# Mutations at a nanobody interface with a TehB-like protein

The target was a tellurite resistance methyltransferase TehB-like domain-containing protein from Gammaproteobacteria, possibly represented here by a single domain.

Target sequence: MAEHVESPPAPAQLLEQFLPQLLATVELGEFVDLACGAGQNGLLLAQHGARVCFADRNEEALQRCQTAIERLPTAQQVGIRERVRYWPVDLEVEGENPLAGQSFAAVLVFRYLHRPLIPFLKQTIKPGGLLVYETFTVANRQFGRPNNERFLLQPGELGSWFADWQILHSEELLEQQPVPRAVAQLVARKPG

Starting nanobody (VHH): QVQLVESGGALVQPGGSLRLSCAASGFTSSIGYARWYRQAPGKEREWVAGMSLVIGITSYEDSVKGRFTISRDDARNTVYLQMNSLKPEDTAVYYCNVLDNRQYWGQGTQVTVSS

Co-folded model of the target and the binder:
Amino acid sequence: MAEHVESPPAPAQLLEQFLPQLLATVELGEFVDLACGAGQNGLLLAQHGARVCFADRNEEALQRCQTAIERLPTAQQVGIRERVRYWPVDLEVEGENPLAGQSFAAVLVFRYLHRPLIPFLKQTIKPGGLLVYETFTVANRQFGRPNNERFLLQPGELGSWFADWQILHSEELLEQQPVPRAVAQLVARKPG
Amino acid sequence: QVQLVESGGALVQPGGSLRLSCAASGFTSSIGYARWYRQAPGKEREWVAGMSLVIGITSYEDSVKGRFTISRDDARNTVYLQMNSLKPEDTAVYYCNVLDNRQYWGQGTQVTVSS
């Protein structure tokens, strides 16, 4: 029986929508894909010339990011390898700022929520930099996991944390395809 | 080593069309994103159009949507800007820009839309 290699997940449509704005910040500094998983979001930006830090506590996830880059056409690999780094990091360490000493032009956060991290996210983004954040809301309980309130945004909560920033996009929505889910989306620019 | 060479700028009447070209050379890695900017006299340089060379998505500044089209010719390593229904306010120096963790710029090509 032949073994199939599954395709990596597609990058988020929210990133494709705001690609021009994200790429306008590339010379401001490095991007980070926080809790990056398979790395599909950070990889999209690296393929477009951004410097990207892939951050995840799971070292197997970071190995999958590296493998995904090694499978790209050789012409893409050379530039991308010089622009990426892998950061094994526990973003939930109590009593300290896990992002201390880091400064990013853009932060990508998808399917991840740890409320104590939010003030540190705001600090780690450079003035004029961007946040792109999408994760589940409490309405997602109707579809299954995640269903623990610790991992679910309350109505309006995501936007409220960044109300003092320039809001480029803020929506709470239900999606039926490919799998039903309820999410909040935010794209915001740190004042300068 | 890295070179972007724009061409195709000219004087045209309102309502006319032009096709700008940007030939890219000297890059050691594949280019992910190409852009056109323009700068009118006394104004700041503004973004006009962009194209992902990875996933093919194009984007346009609102005032040019429906009139301008960005495209590429992979065989010639060239990016184009087709400009239709030109207006006097499109008068500017048009710059090709390529993004690879920093911006690379061409020298620009003059477009003048006047009767």

The starting design sat on a mostly helical surface. In CDR1, S30 made a backbone hydrogen bond with target A75, and Y33 lay against target L19, L23 and H48. In CDR2, S52 hydrogen-bonded to target H48, while V54, I55 and I57 covered target E16, L44, Q47 and H48. CDR3 reached target L23, V26, E27, G49 and R51, and its D100 formed a salt bridge with target R83.

All structures and binding outcomes here were computed, not measured. Residues are numbered sequentially along each chain, without an antibody numbering scheme. Every mutation was in the nanobody, and each design was built from and compared with the current lead.

## S to Y at position 30 and G to T at position 32

Y30 with T32 was predicted to be deleterious. S30 had rested on target A75 and Q76, and G32 had grazed target Q47 and H48. No reliable pose emerged, and either larger residue could have crowded CDR1.

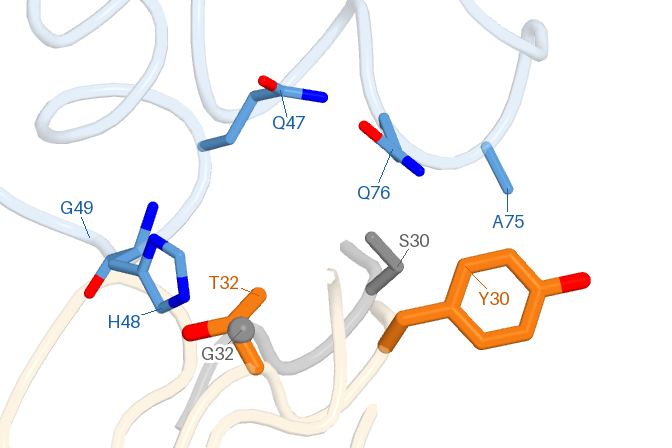
Mutations at 30 and 32 near target Q47, H48, A75 and Q76, with old side chains gray, new ones orange and target residues blue. Each close-up shows one of several predicted models, with close polar atoms joined by dashes; a bond that most other predictions lack is treated as absent in the text.

## D to N at position 100 and N to R at position 101

The prediction for N100 with R101 was deleterious, and the placement became uncertain. The pair removed the acid that bridged to target R83 and added a positive charge where N101 had met target G49 and R51, suggesting an electrostatic mismatch.

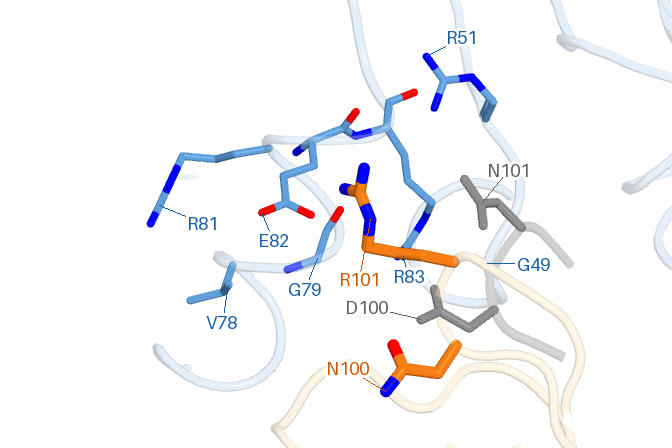
Mutations at 100 and 101, laid onto the earlier pose, near target G49, R51 and R83.

## G to N at position 32

N32 alone was predicted to be deleterious, leaving no dependable pose. Glycine had hardly touched target Q47 and H48, so its value may have lain in its small size or backbone freedom.

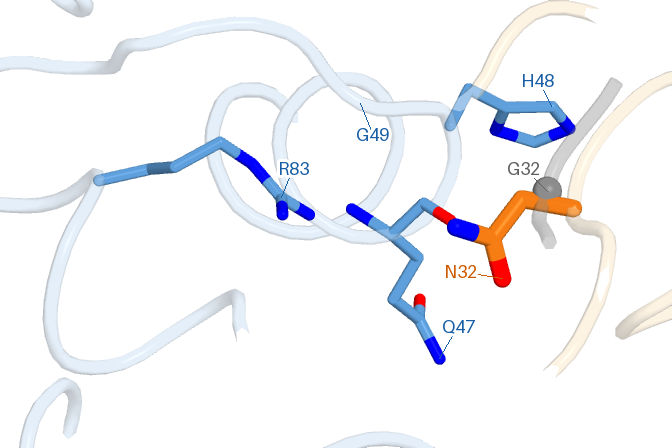
G to N at position 32 near target Q47, H48 and G49.

## Q to R at position 103

Introducing R103 had a deleterious predicted effect. Q103 had lain against target E27 and hydrogen-bonded to it through the backbone. Although arginine can pair with glutamate, the complex could not be modelled with confidence, and the contacts did not explain why.

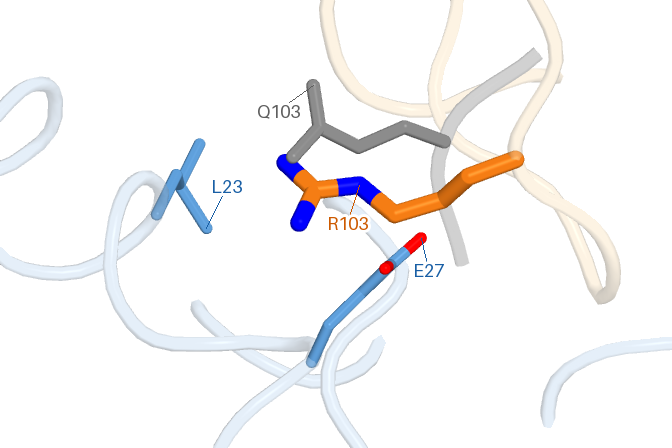
Q to R at position 103, laid onto the earlier pose, near target L23 and E27.

## L to M at position 99

M99 was predicted to be deleterious and gave no trustworthy pose. L99 had packed against target L23 and V26. Methionine is also hydrophobic, so this patch probably depended on leucine's shape.

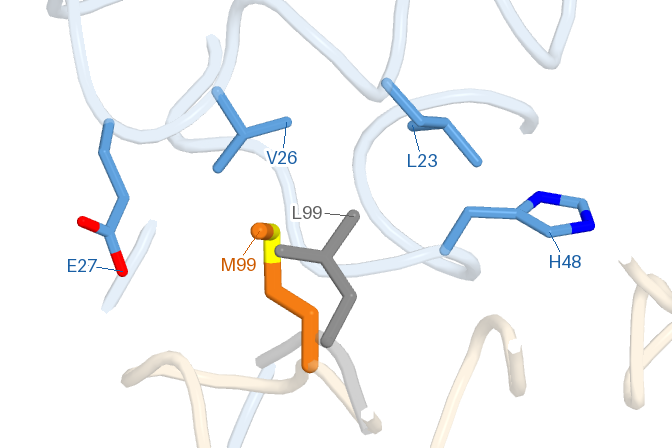
L to M at position 99, laid onto the earlier pose, near target L23 and V26.

## V to I at position 54 and R to T at position 102

I54 with T102 was predicted to be beneficial, and this design became the current lead. Isoleucine kept valine's contacts with target Q47 and H48 while offering more nonpolar surface. T102 hydrogen-bonded to target E27, which R102 had only brushed. Either mutation could have contributed.

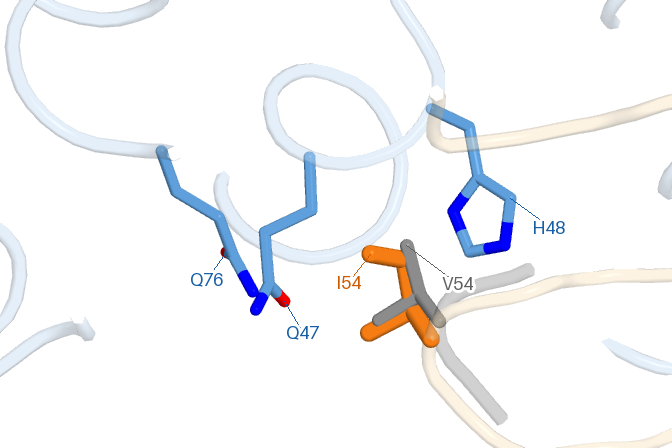
V to I at position 54 near target Q47, H48 and Q76.

## S to L at position 52 and T to Y at position 102

Combining L52 and Y102 was predicted to be strongly deleterious, with no reliable placement. Bulky residues replaced the small hydroxyl side chains that had bonded to target H48 and E27, plausibly disturbing either site.

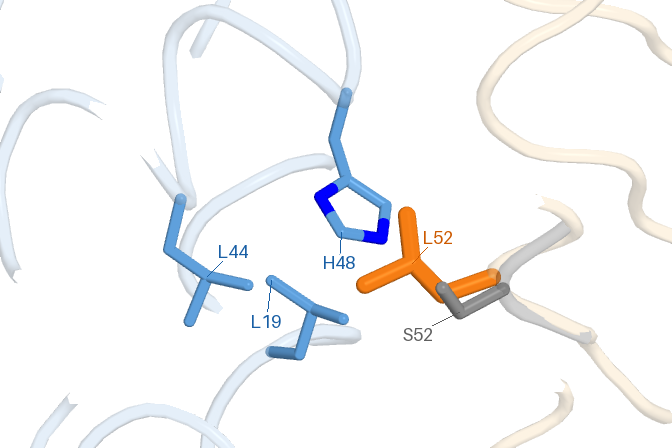
S to L at position 52, laid onto the earlier pose, near target L19, L44 and H48.

## G to L at position 32 and S to Y at position 59

For L32 with Y59, the predicted effect was markedly deleterious. G32 had skimmed target Q47 and H48, and S59 target P20. The pose became uncertain, perhaps because these light contacts left little room for growth.

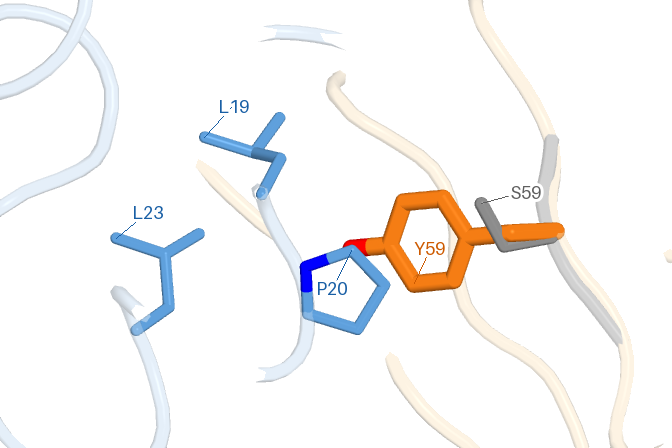
S to Y at position 59, laid onto the earlier pose, near target L19, P20 and L23.

## S to T at position 29 and I to T at position 57

T29 and T57 together were predicted to be beneficial and were carried forward. S29 had only grazed target A75 and G79, whereas T29, with its added methyl group, packed against target V78. Nanobody S30 also gained contact with target Q76. T57 gave up isoleucine's packing on target E16, so closer CDR1 packing may have outweighed that loss.

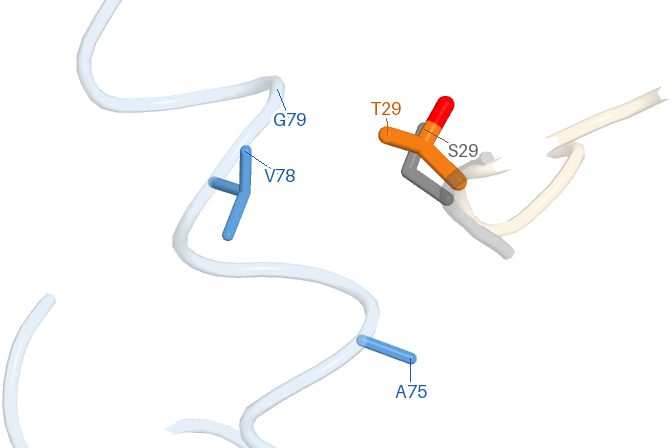
S to T at position 29 near target A75, V78 and G79.

## I to V at position 54 and D to N at position 100

V54 with N100 was predicted to be deleterious. Valine still met target Q47 and H48. D100 had only lightly touched target R83 in the current lead, and N100 merely brushed target G49 and R83. Nanobody I31 gained packing on target Q47 and Q76, and G32 a backbone hydrogen bond with Q47, but S30 lost its packing on target A75 and N101 on target R83. These mixed shifts offered no clear cause.

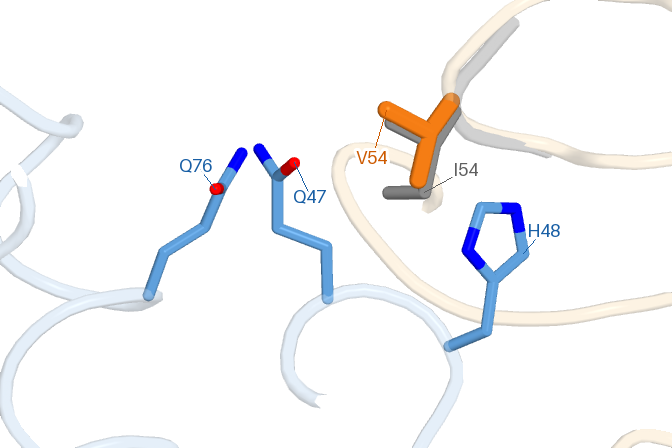
I to V at position 54 near target Q47, H48 and Q76.

## N to G at position 101

G101 was predicted to be strongly beneficial, making this design the current lead. N101 had been resting on target R83, whereas glycine used its backbone to hydrogen-bond with the backbone of target G49 and with R51. Removing the side chain probably let CDR3 settle against this target loop. Elsewhere, nanobody T29 gained packing on target G79, while S30 lost target Q76 and Y33 lost target L19.

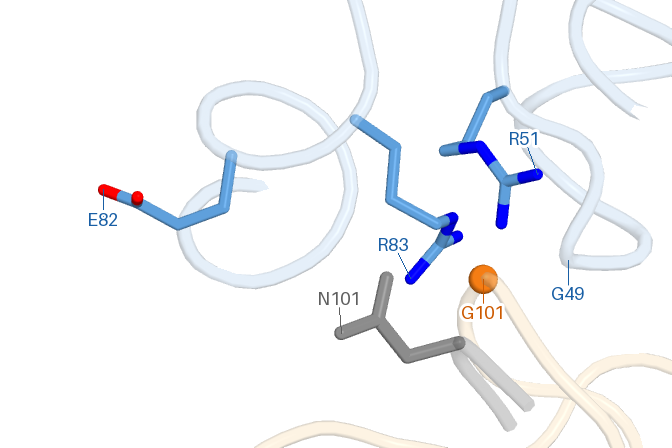
N to G at position 101 near target G49, R51 and R83.

## T to Y at position 29 and I to T at position 54

A large deleterious effect was predicted for Y29 with T54, and no credible pose emerged. T29 had bonded to the backbone of target A75 and packed on G79, where a ring may not fit. T54 also reduced the nonpolar surface available to target Q47 and H48.

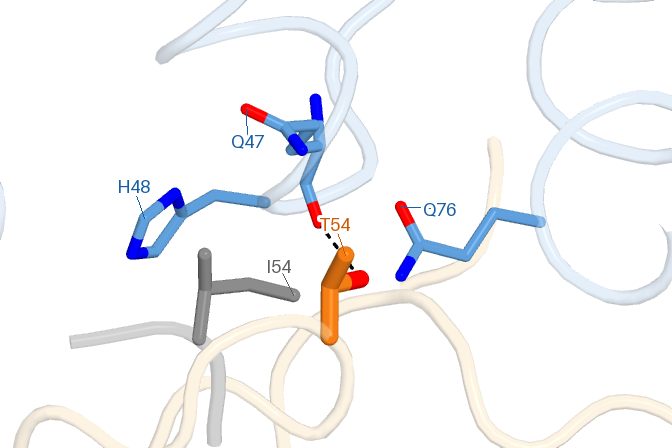
I to T at position 54 near target Q47, H48 and Q76.

## S to L at position 59

L59 by itself was predicted to be highly deleterious. Serine had scarcely reached target P20, yet leucine left the placement unresolved. As with the earlier tyrosine, bulk was a possible cause.

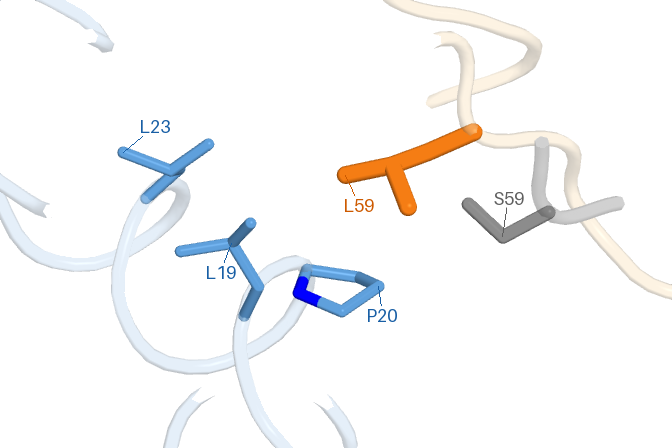
S to L at position 59 near target L19, P20 and L23.

## R to K at position 35 and S to N at position 52

The K35 and N52 pair was strongly deleterious in the prediction, with no dependable pose. R35 had hydrogen-bonded to the backbone of target L23, and S52 to target H48. Both replacements can form hydrogen bonds, but their reach and geometry may have been unsuitable.

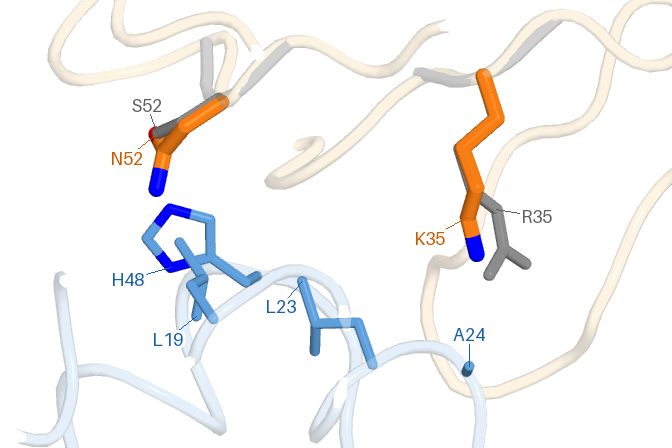
Mutations at 35 and 52, laid onto the earlier pose, near target L23 and H48.

## I to V at position 54

Restoring V54 alone was predicted to be markedly deleterious. Valine retained the contacts with target Q47 and H48, but nanobody T29 lost its packing on target G79. Isoleucine's extra carbon may have helped seat the binder, although the contacts did not fully explain so large an effect.

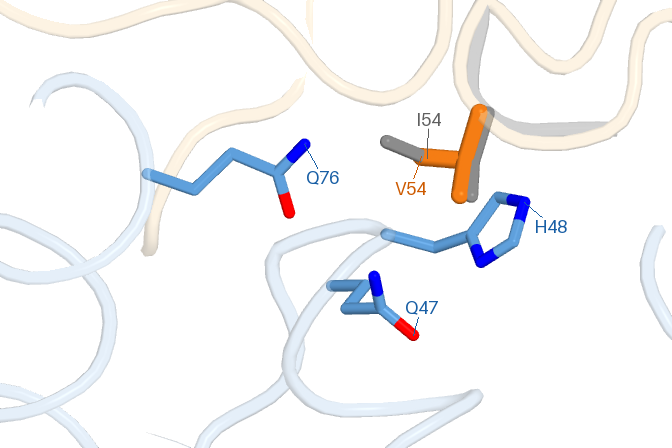
I to V at position 54 near target Q47, H48 and Q76.

## G to S at position 32 and S to N at position 52

S32 with N52 was predicted to be strongly deleterious and could not be placed reliably. Both enlarged a residue beside target H48, which G32 had grazed and S52 had hydrogen-bonded. Crowding would fit the other results at both positions.

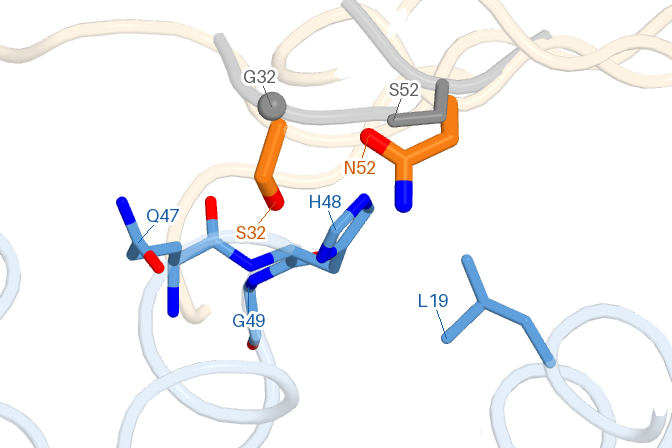
Mutations at 32 and 52, laid onto the earlier pose, near target Q47 and H48.

## T to V at position 29

The predicted effect of V29 was highly deleterious. T29 had engaged target A75 and G79, but valine, similar in shape and lacking the hydroxyl, held no stable contact. Nanobody Y33, W47 and S52 gained packing on target L19, P20 and H48, respectively. However, the S30 bond to target A75, the D100 salt bridge to target R83 and the G101 bond to target R51 disappeared, suggesting that the hydroxyl had anchored the pose.

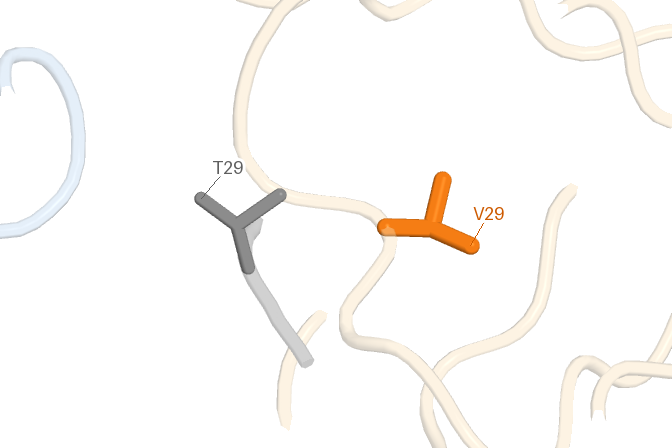
T to V at position 29, with the old binder laid onto the new pose and no target residue close enough to draw.

## S to L at position 59 and L to I at position 99

L59 with I99 was predicted to be strongly deleterious, again without a reliable pose. Isoleucine's different branching might have disturbed leucine's packing on target L23 and V26, but L59, near target P20, had been similarly unfavorable alone.

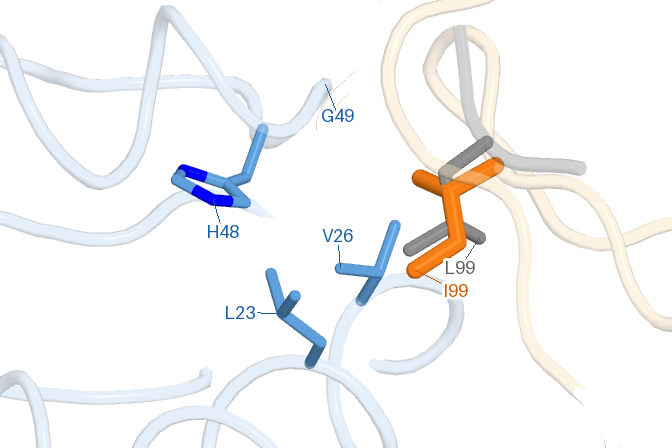
L to I at position 99 near target L23, V26 and H48.

## The final design and what the predictions favor

The best design carried T29, I54, T57, G101 and T102. Its interface was modelled with confidence, and its predicted binding was far better than that of the starting design.

Final sequence: QVQLVESGGALVQPGGSLRLSCAASGFTTSIGYARWYRQAPGKEREWVAGMSLIIGTTSYEDSVKGRFTISRDDARNTVYLQMNSLKPEDTAVYYCNVLDGTQYWGQGTQVTVSS

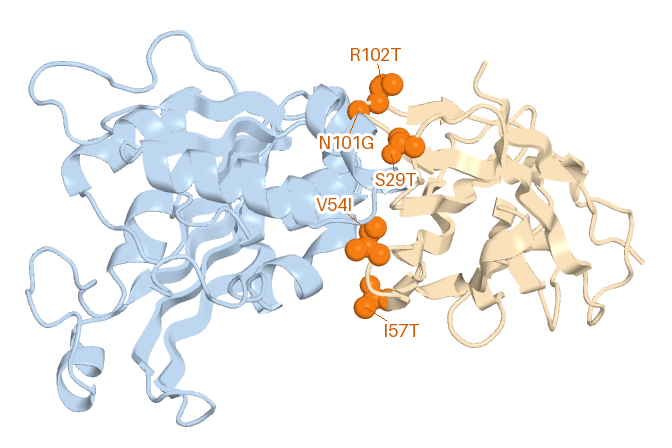
The final complex, with the target pale blue, the binder pale orange and side chains differing from the start as orange spheres.

The predictions favored closely fitting nonpolar residues on the target helices: I54 against Q47 and H48, and L99 against L23 and V26, with Y33 and the I55 contact to target E16 retained but untested. Small hydroxyl residues supplied hydrogen bonds, from T29 to target A75, S52 to target H48 and T102 to target E27. Glycine was preferred at 101, where its backbone met target G49 and R51, beside the salt bridge from D100 to target R83. S30, R35 and Q103 completed the polar contacts with target A75, L23 and E27.

Single mutations argued against valine at 29 or 54, asparagine at 32, leucine at 59, methionine at 99 and arginine at 103. Enlarging positions 30, 52 or 102, neutralizing D100 and replacing R35 were disfavored only in pairs, so that evidence was weaker. Overall, the models favored keeping G32 and S59 small and preserving hydrogen-bond geometry over adding bulk.